Researcher: A leucine in a loop of our target, a chemotaxis protein, meets the starting nanobody in two ways: it rests against CDR1 and hydrogen-bonds to CDR3 through its backbone.

The target sequence is: MNPIYFAYAQAVAKIGGAIRETANKYGEISSCKPETIDDIRAMKEGYQQLLKEFKSQKAELNSITAPGIVENEHAQLVNIFSEYIQATQSLINSLDIDNLKADTTMFEGGLEKQRLASAKIVAITKVMAEKLSK

The starting nanobody is: QVQLVESGGGLVQAGGTLKLSCAASGSISSLSAMAWYRQAPGKQRELVASIDSRGSTNYADSVKGRFTISKDNAENTLYLRMNSLKPEDTAVYYCKALEFRRGSPYDYWGQGTQVTVSS

Backbone model:
Amino acid sequence: MNPIYFAYAQAVAKIGGAIRETANKYGEISSCKPETIDDIRAMKEGYQQLLKEFKSQKAELNSITAPGIVENEHAQLVNIFSEYIQATQSLINSLDIDNLKADTTMFEGGLEKQRLASAKIVAITKVMAEKLSK
Amino acid sequence: QVQLVESGGGLVQAGGTLKLSCAASGSISSLSAMAWYRQAPGKQRELVASIDSRGSTNYADSVKGRFTISKDNAENTLYLRMNSLKPEDTAVYYCKALEFRRGSPYDYWGQGTQVTVSS
Repeated sequence: MNPIYFAYAQAVAKIGGAIRETANKYGEISSCKPETIDDIRAMKEGYQQLLKEFKSQKAELNSITAPGIVENEHAQLVNIFSEYIQATQSLINSLDIDNLKADTTMFEGGLEKQRLASAKIVAITKVMAEKLSK
Repeated sequence: QVQLVESGGGLVQAGGTLKLSCAASGSISSLSAMAWYRQAPGKQRELVASIDSRGSTNYADSVKGRFTISKDNAENTLYLRMNSLKPEDTAVYYCKALEFRRGSPYDYWGQGTQVTVSS
């Protein structure tokens, strides 16, 4: 493999690993059933912290200079991850703790958009890996 | 799914007392929170009082010291005892529950009961 392609692939994979760890923390938060109003507030605050991590990871991903062979795919990857972040923001916004309200449709719509963006990330990174191996 | 049905509304003179009930179709002990809201004509629906699964309560400033929220887990019923009623308390009162199921939040609302306070 071209050394420049290998270094790029390693940089992207490292960020992808950090994103996966952040997404695992989401699963930990959502697996607990909140019993009190304070539990619900802590859940929302936890999601807000994970959103900050995702935004930092997007900035890191966007700072990587992609080889020309995958320049378009790298731009698409950044845009798809932006879609994931927007879906996460919608999920957070669906929780109005001060008024004890929740928008189930908005929350689950955010979850579905996260799933769709995740599938697109898998697909585009597979295309990138094929191009870099040649 | 939880269904909520309010009762106990009616017409009362200023200074009077009224007790609202909200019967749930299932167990309320597993709900993360329950609350009473009200909506006066031409106004937005506002939170009046809330109670969580551990019994911690919160009240709107306009009703503190006059209203008491409580629940009876054995009877699956939420209550609002309203003392020293004022004409500005006139509204449709709604029972509400918040439940998290498999990580997703669900709101349940009753149909409402009218409270009218005459001057």

Numbering runs sequentially along each chain, with no antibody scheme. What surrounds that leucine, L100?

Modeller: The target offers nonpolar P34, I37, I40, M43, L95 and F107, along with charged E35, K101 and E108. All structures and changes in binding here are computed, and none is measured.

Researcher: The first round makes S50→G, D52→R and S53→T in the binder's CDR2. S50 grazes target I37 and L100, D52 rests on target T36 and I37, and S53 hydrogen-bonds to the target's E35 backbone. Is binding increased, decreased or unchanged?

Modeller: Predicted binding is about unchanged, so the start remains the parent sequence, the design each round builds on. R52 meets target I37 but sits near the like charge of target R41. The bonds from position 53 disappear, as does binder R54's salt bridge to E35. New contacts, binder S32 with E35 and binder L98 with target L100, may compensate.

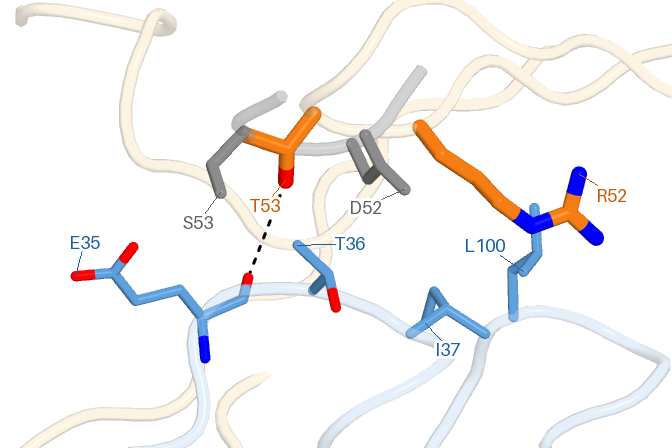
D52→R and S53→T beside target E35, T36 and I37, with old side chains gray, new ones orange and target residues blue. Each close-up shows one of several predicted models, with close polar atoms joined by dashes; the text counts only contacts that most of the models share.

Researcher: Take binder S30→F, G103→A and Y106→V. S30 makes a backbone hydrogen bond to target K33, G103 brushes target S30 and F107, and Y106 lies on target T104 and bonds to E108. What happens to engagement?

Modeller: It is predicted to weaken, and the swaps are dropped. A103 rests on target S30, but F30 and V106 make only glancing contact. The two lost hydrogen bonds may explain the decline.

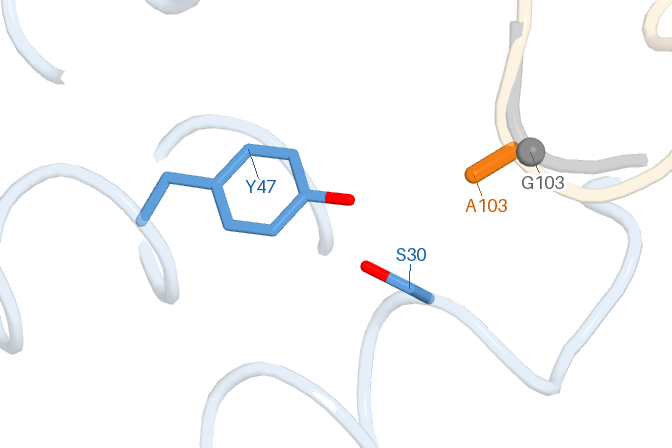
G103→A beside target S30 and Y47.

Researcher: In CDR3, P105 sits against target L95, A102 and F107, and its backbone bonds to target T104. Does P105→F enhance affinity over the parent sequence?

Modeller: No, predicted affinity is greatly diminished, so proline stays. No reliable bound arrangement emerges. Perhaps this sequence depends on proline's rigidity, or cannot accommodate the larger ring.

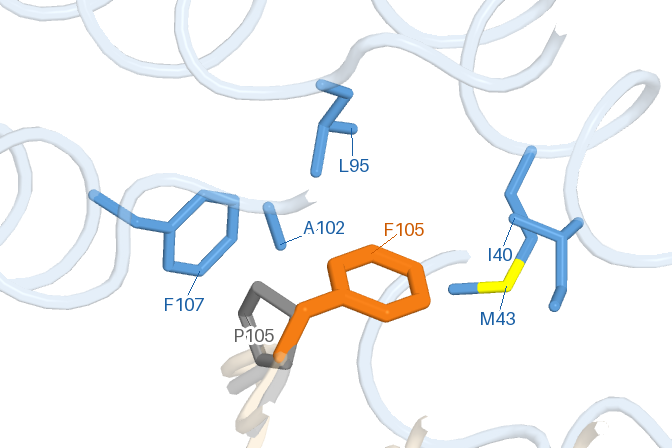
P105→F among target I40, M43, L95, A102 and F107.

Researcher: This round combines binder K96→F, F100→L and Y106→T. K96 bonds to the target's L100 backbone and meets K101, F100 covers target P34, I40 and M43, and Y106 contacts target T104 and E108. How would you classify the effect?

Modeller: As a large predicted decrease in binding, so none is kept. The nanobody cannot be placed with confidence. Disturbing three contact points may be too much, though no single swap can be blamed.

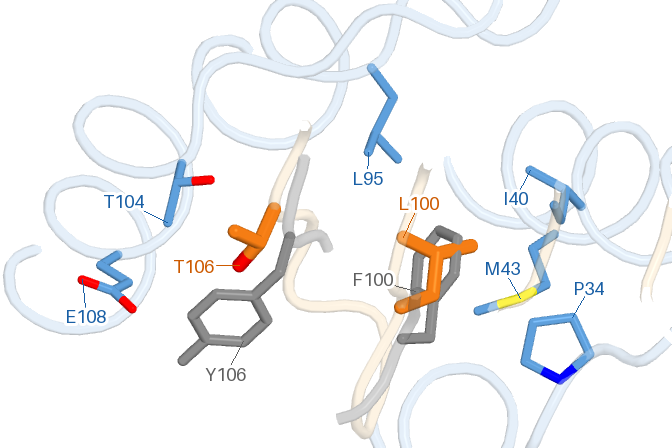
F100→L and Y106→T with target P34, I40, M43, T104 and E108.

Researcher: What follows from binder F100→A with S104→G? F100 has that same nonpolar patch, while S104 lies against target F107 and E108 and hydrogen-bonds to the latter.

Modeller: Much weaker engagement is expected, and the parent sequence stands. The bound geometry is uncertain. Both swaps remove contacting atoms, and glycine may also loosen the loop.

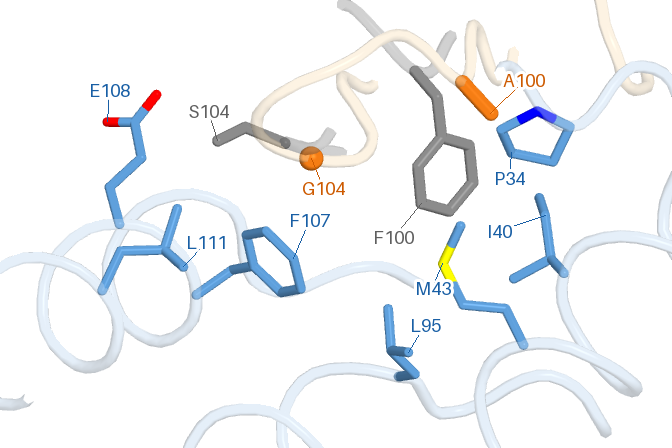
F100→A and S104→G with target P34, I40, M43, F107 and E108.

Researcher: Binder D52 rests on target T36 and I37. Does D52→N improve affinity?

Modeller: No, modelled affinity falls, and aspartate stays. There is no dependable structure to explain why. Losing the negative charge is an incomplete answer, since arginine is tolerated here alongside the first round's other swaps.

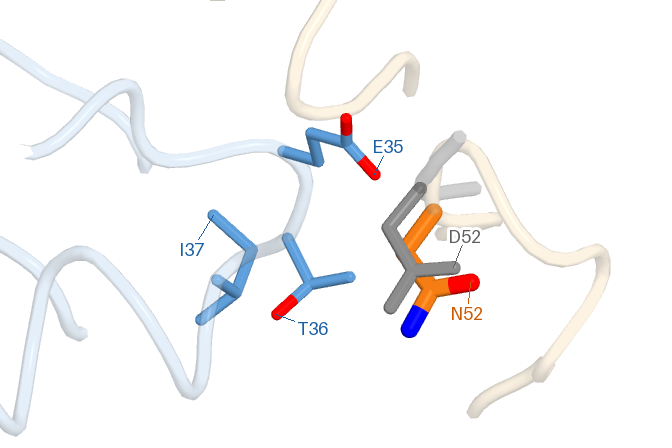
D52→N beside target E35, T36 and I37.

Researcher: Consider K96→L, L98→F and F100→Y in CDR3. K96 contacts target L100 and K101, L98 only skims target I40, L100 and A102, and F100 covers target P34, I40 and M43. Does binding rise, fall or hold?

Modeller: It is predicted to rise, and this becomes the parent sequence. L96 leans on target L100, F98 fits against target I37, I40, L100, K101 and A102, and Y100 adds target F107. Binder W109 also reaches K101, although binder S30 and S32 lose hydrogen bonds. F98 plausibly fills an underused space, but this round cannot separate the three swaps.

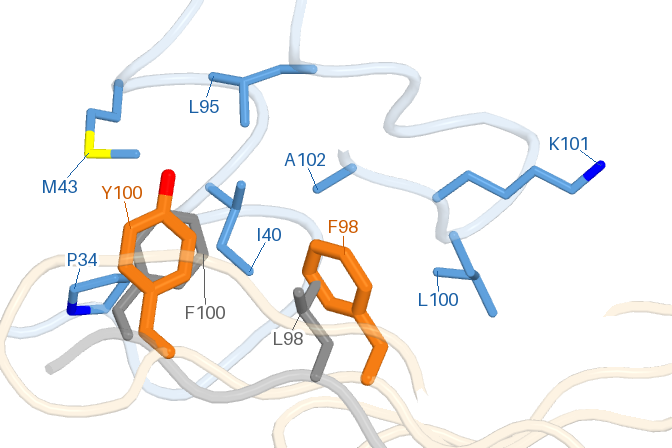
F100→Y and L98→F among target P34, I40, M43, L100, K101 and A102.

Researcher: Now binder S32→A, F98→L and Y100→F. S32 lightly touches target P34, E35, I37 and I40, and the two rings have the contacts just described. What do you expect for engagement?

Modeller: The prediction is weaker engagement, so these are set aside. A32 makes little contact, L98 holds only target L100, and F100 lacks target F107. Binder D107 also lets go of target K101 and A102. Reduced CDR3 packing is a likely cause.

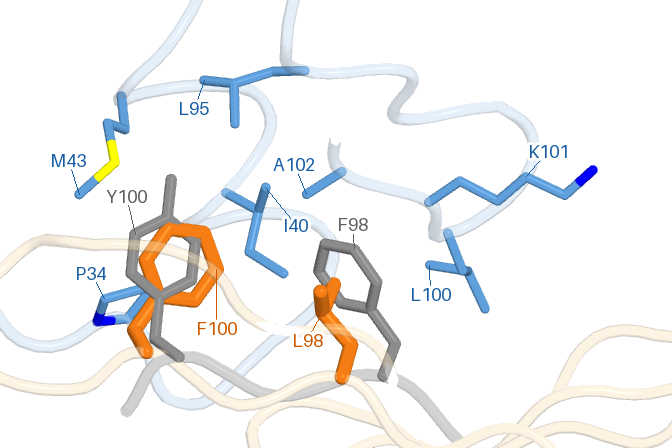
Y100→F and F98→L among target P34, I40, M43, L100, K101 and A102.

Researcher: Binder P105 still sits against target L95, A102 and F107, with its backbone bond to T104. Is affinity enhanced by P105→I?

Modeller: No, computed affinity drops sharply, and proline is retained. No trustworthy complex emerges. Isoleucine branches close to the backbone, which may suit this loop's shape poorly.

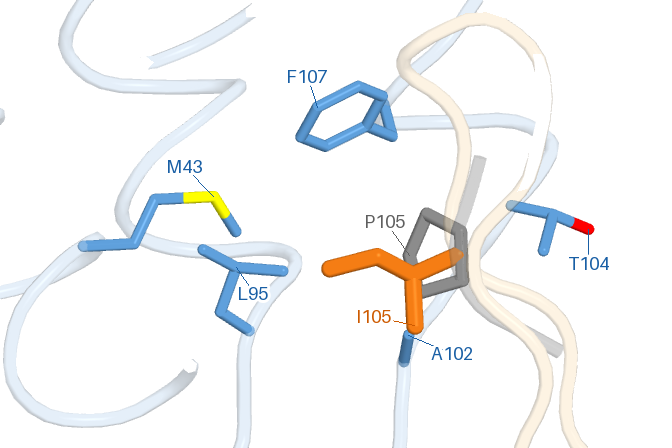
P105→I beside target M43, L95, A102, T104 and F107.

Researcher: Classify binder L96→D with Y106→F. L96 leans on target L100, and Y106 lies on target T104 while bonding to E108.

Modeller: Predicted binding decreases, so neither is carried forward. D96 only grazes target N99 and L100, F106 keeps T104 without the E108 bond, and binder Y37 loses its packing with target K101. Either a carboxylate beside a nonpolar side chain or the missing hydroxyl could be responsible.

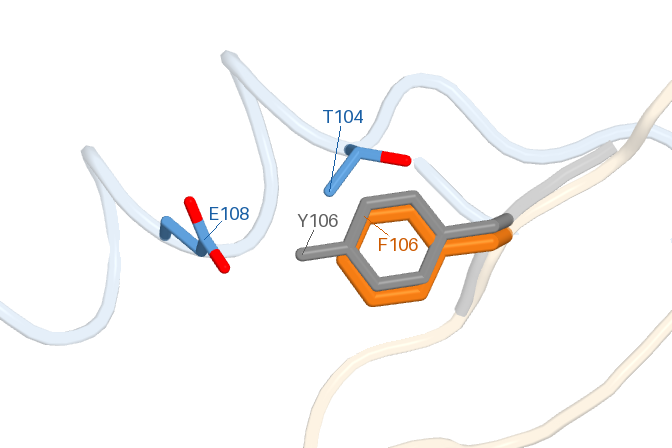
Y106→F beside target T104 and E108.

Researcher: What is the consequence of binder S32→N with F98→L? S32 skims target P34, E35, I37 and I40, while F98 spans target I37, I40 and L100 through A102.

Modeller: Probably little change in modelled engagement, and the parent sequence stays. N32 hydrogen-bonds to the target backbone at P34 and E35 and rests on I40, while L98 keeps only target L100. The amide's gains may offset the loss of the ring.

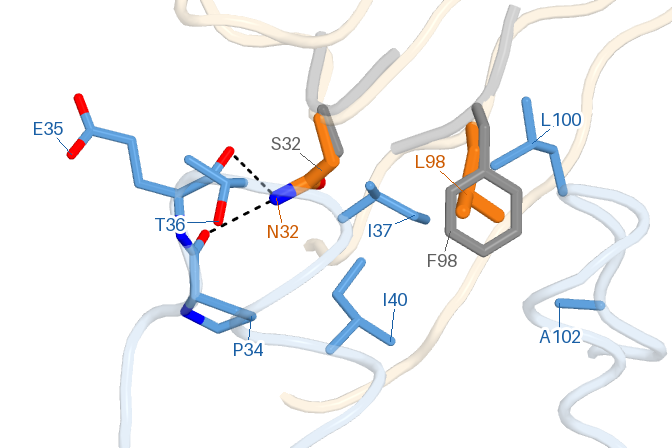
F98→L and S32→N with target P34, E35, I37, I40 and L100.

Researcher: Binder L96 touches target L100, and binder Y100 covers target P34, I40, M43 and F107. Does L96→K with Y100→F raise affinity?

Modeller: No, predicted affinity is comparable, so L96 and Y100 remain. K96 bonds to the target's N99 and L100 backbone, while F100 loses target F107. This variant differs from the start only by L98→F, which points to F98 as the main source of the earlier gain.

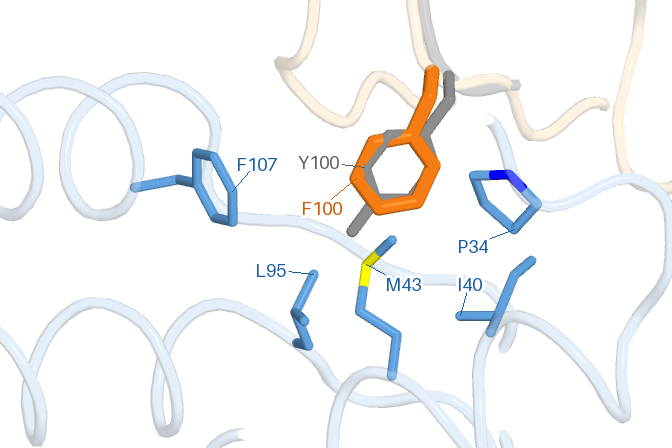
Y100→F among target P34, I40, M43, L95 and F107.

Researcher: Binder F98 lies against target I37, I40, L100, K101 and A102. Which way does F98→Y move binding, if at all?

Modeller: Predicted binding goes down, and phenylalanine stays. Y98 loses target I37, and binder D107 loses target K101 and A102. The added hydroxyl may fit poorly in this largely nonpolar space and shift the loop.

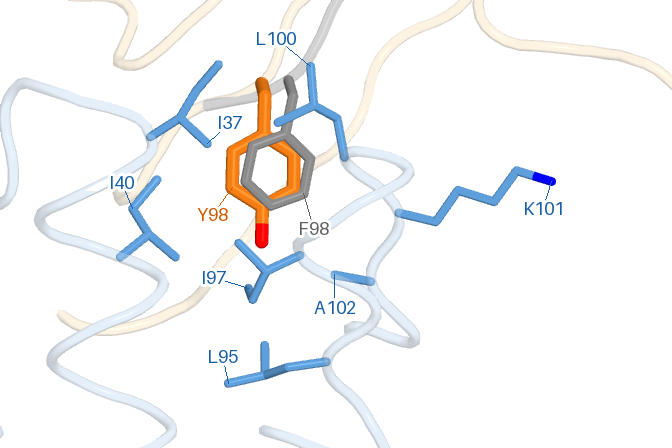
F98→Y among target I37, I40, L100, K101 and A102.

Researcher: This round pairs binder S32→N with S53→K. S32 has its light contacts around target P34, and S53 bonds to the target's E35 backbone. How does engagement respond?

Modeller: It is predicted to strengthen, and both swaps enter the parent sequence. N32 bonds to the target's P34 and E35 backbone and meets I40. K53 lies along target E35, while binder F98 loses target A102. Asparagine probably reaches farther than serine, and lysine may suit the acidic neighbour, though it shows no salt bridge. Neither swap appears alone, so the credit is shared.

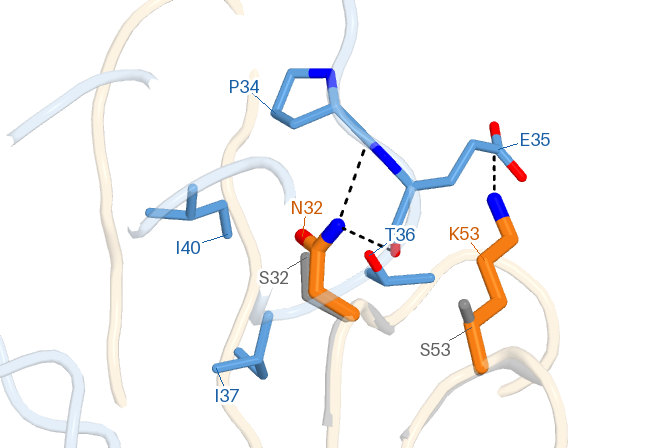
S32→N and S53→K beside target P34, E35, T36, I37 and I40.

Researcher: Binder P105 contacts target L95, A102 and F107 and bonds to T104 through its backbone. Does P105→F enhance affinity over this parent sequence?

Modeller: Yes, predicted affinity is enhanced, and the swap is kept. F105 gives up target A102 but reaches I40 and M43, retaining L95, F107 and the T104 bond. Binder Y100 now bonds to the target's S30 backbone, although binder N32 loses its E35 bond and F98 loses target I37. The same swap fares very badly in the starting sequence, so the intervening changes presumably help the ring settle. The contacts do not reveal which ones.

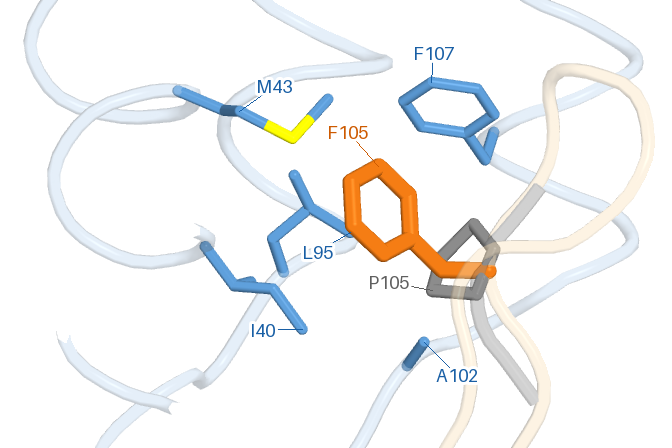
P105→F among target I40, M43, L95, A102 and F107.

Researcher: Which design comes out best overall?

Modeller: The one carrying S32→N, S53→K, K96→L, L98→F, F100→Y and P105→F. It is predicted to bind far better than the start, with a confidently modelled interface.

Its sequence is: QVQLVESGGGLVQAGGTLKLSCAASGSISSLNAMAWYRQAPGKQRELVASIDKRGSTNYADSVKGRFTISKDNAENTLYLRMNSLKPEDTAVYYCLAFEYRRGSFYDYWGQGTQVTVSS

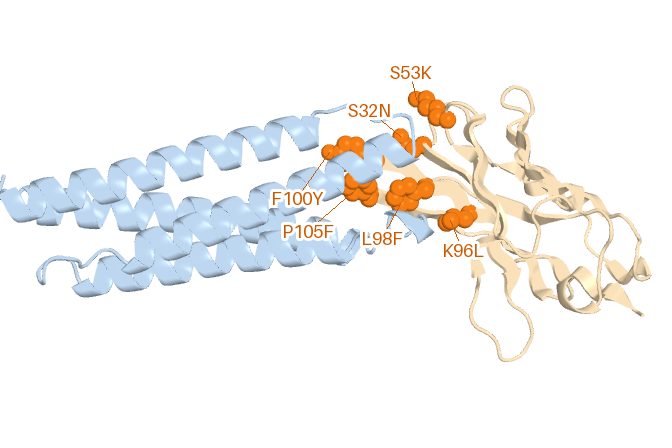
The whole final complex, with the target pale blue, the binder pale orange and side chains that differ from the start as orange spheres.

Researcher: What does this target want from a binder?

Modeller: The predictions favor aromatic CDR3 side chains over the target's nonpolar surface. The clearest case is phenylalanine at binder position 98, against target I40 and L100. Binder position 100 takes tyrosine or phenylalanine against target P34 and M43. Position 105 benefits from phenylalanine with the other retained swaps in place, while proline is preferred in the earlier sequences.

Around that core, they favor polar partners. Binder N32, D52, K53 and R54 face the target stretch from P34 to I37, binder S104 and Y106 bond to target E108, and binder Y37 and D107 hold the target backbone at N99 and A102. Binder position 96 accepts leucine or lysine.

In the binder, the predictions argue against tyrosine at 98, isoleucine at 105 and asparagine at 52. Less certainly, because those swaps come in groups, they also disfavor aspartate at 96, removing the ring at 100 and replacing the tyrosine at 106.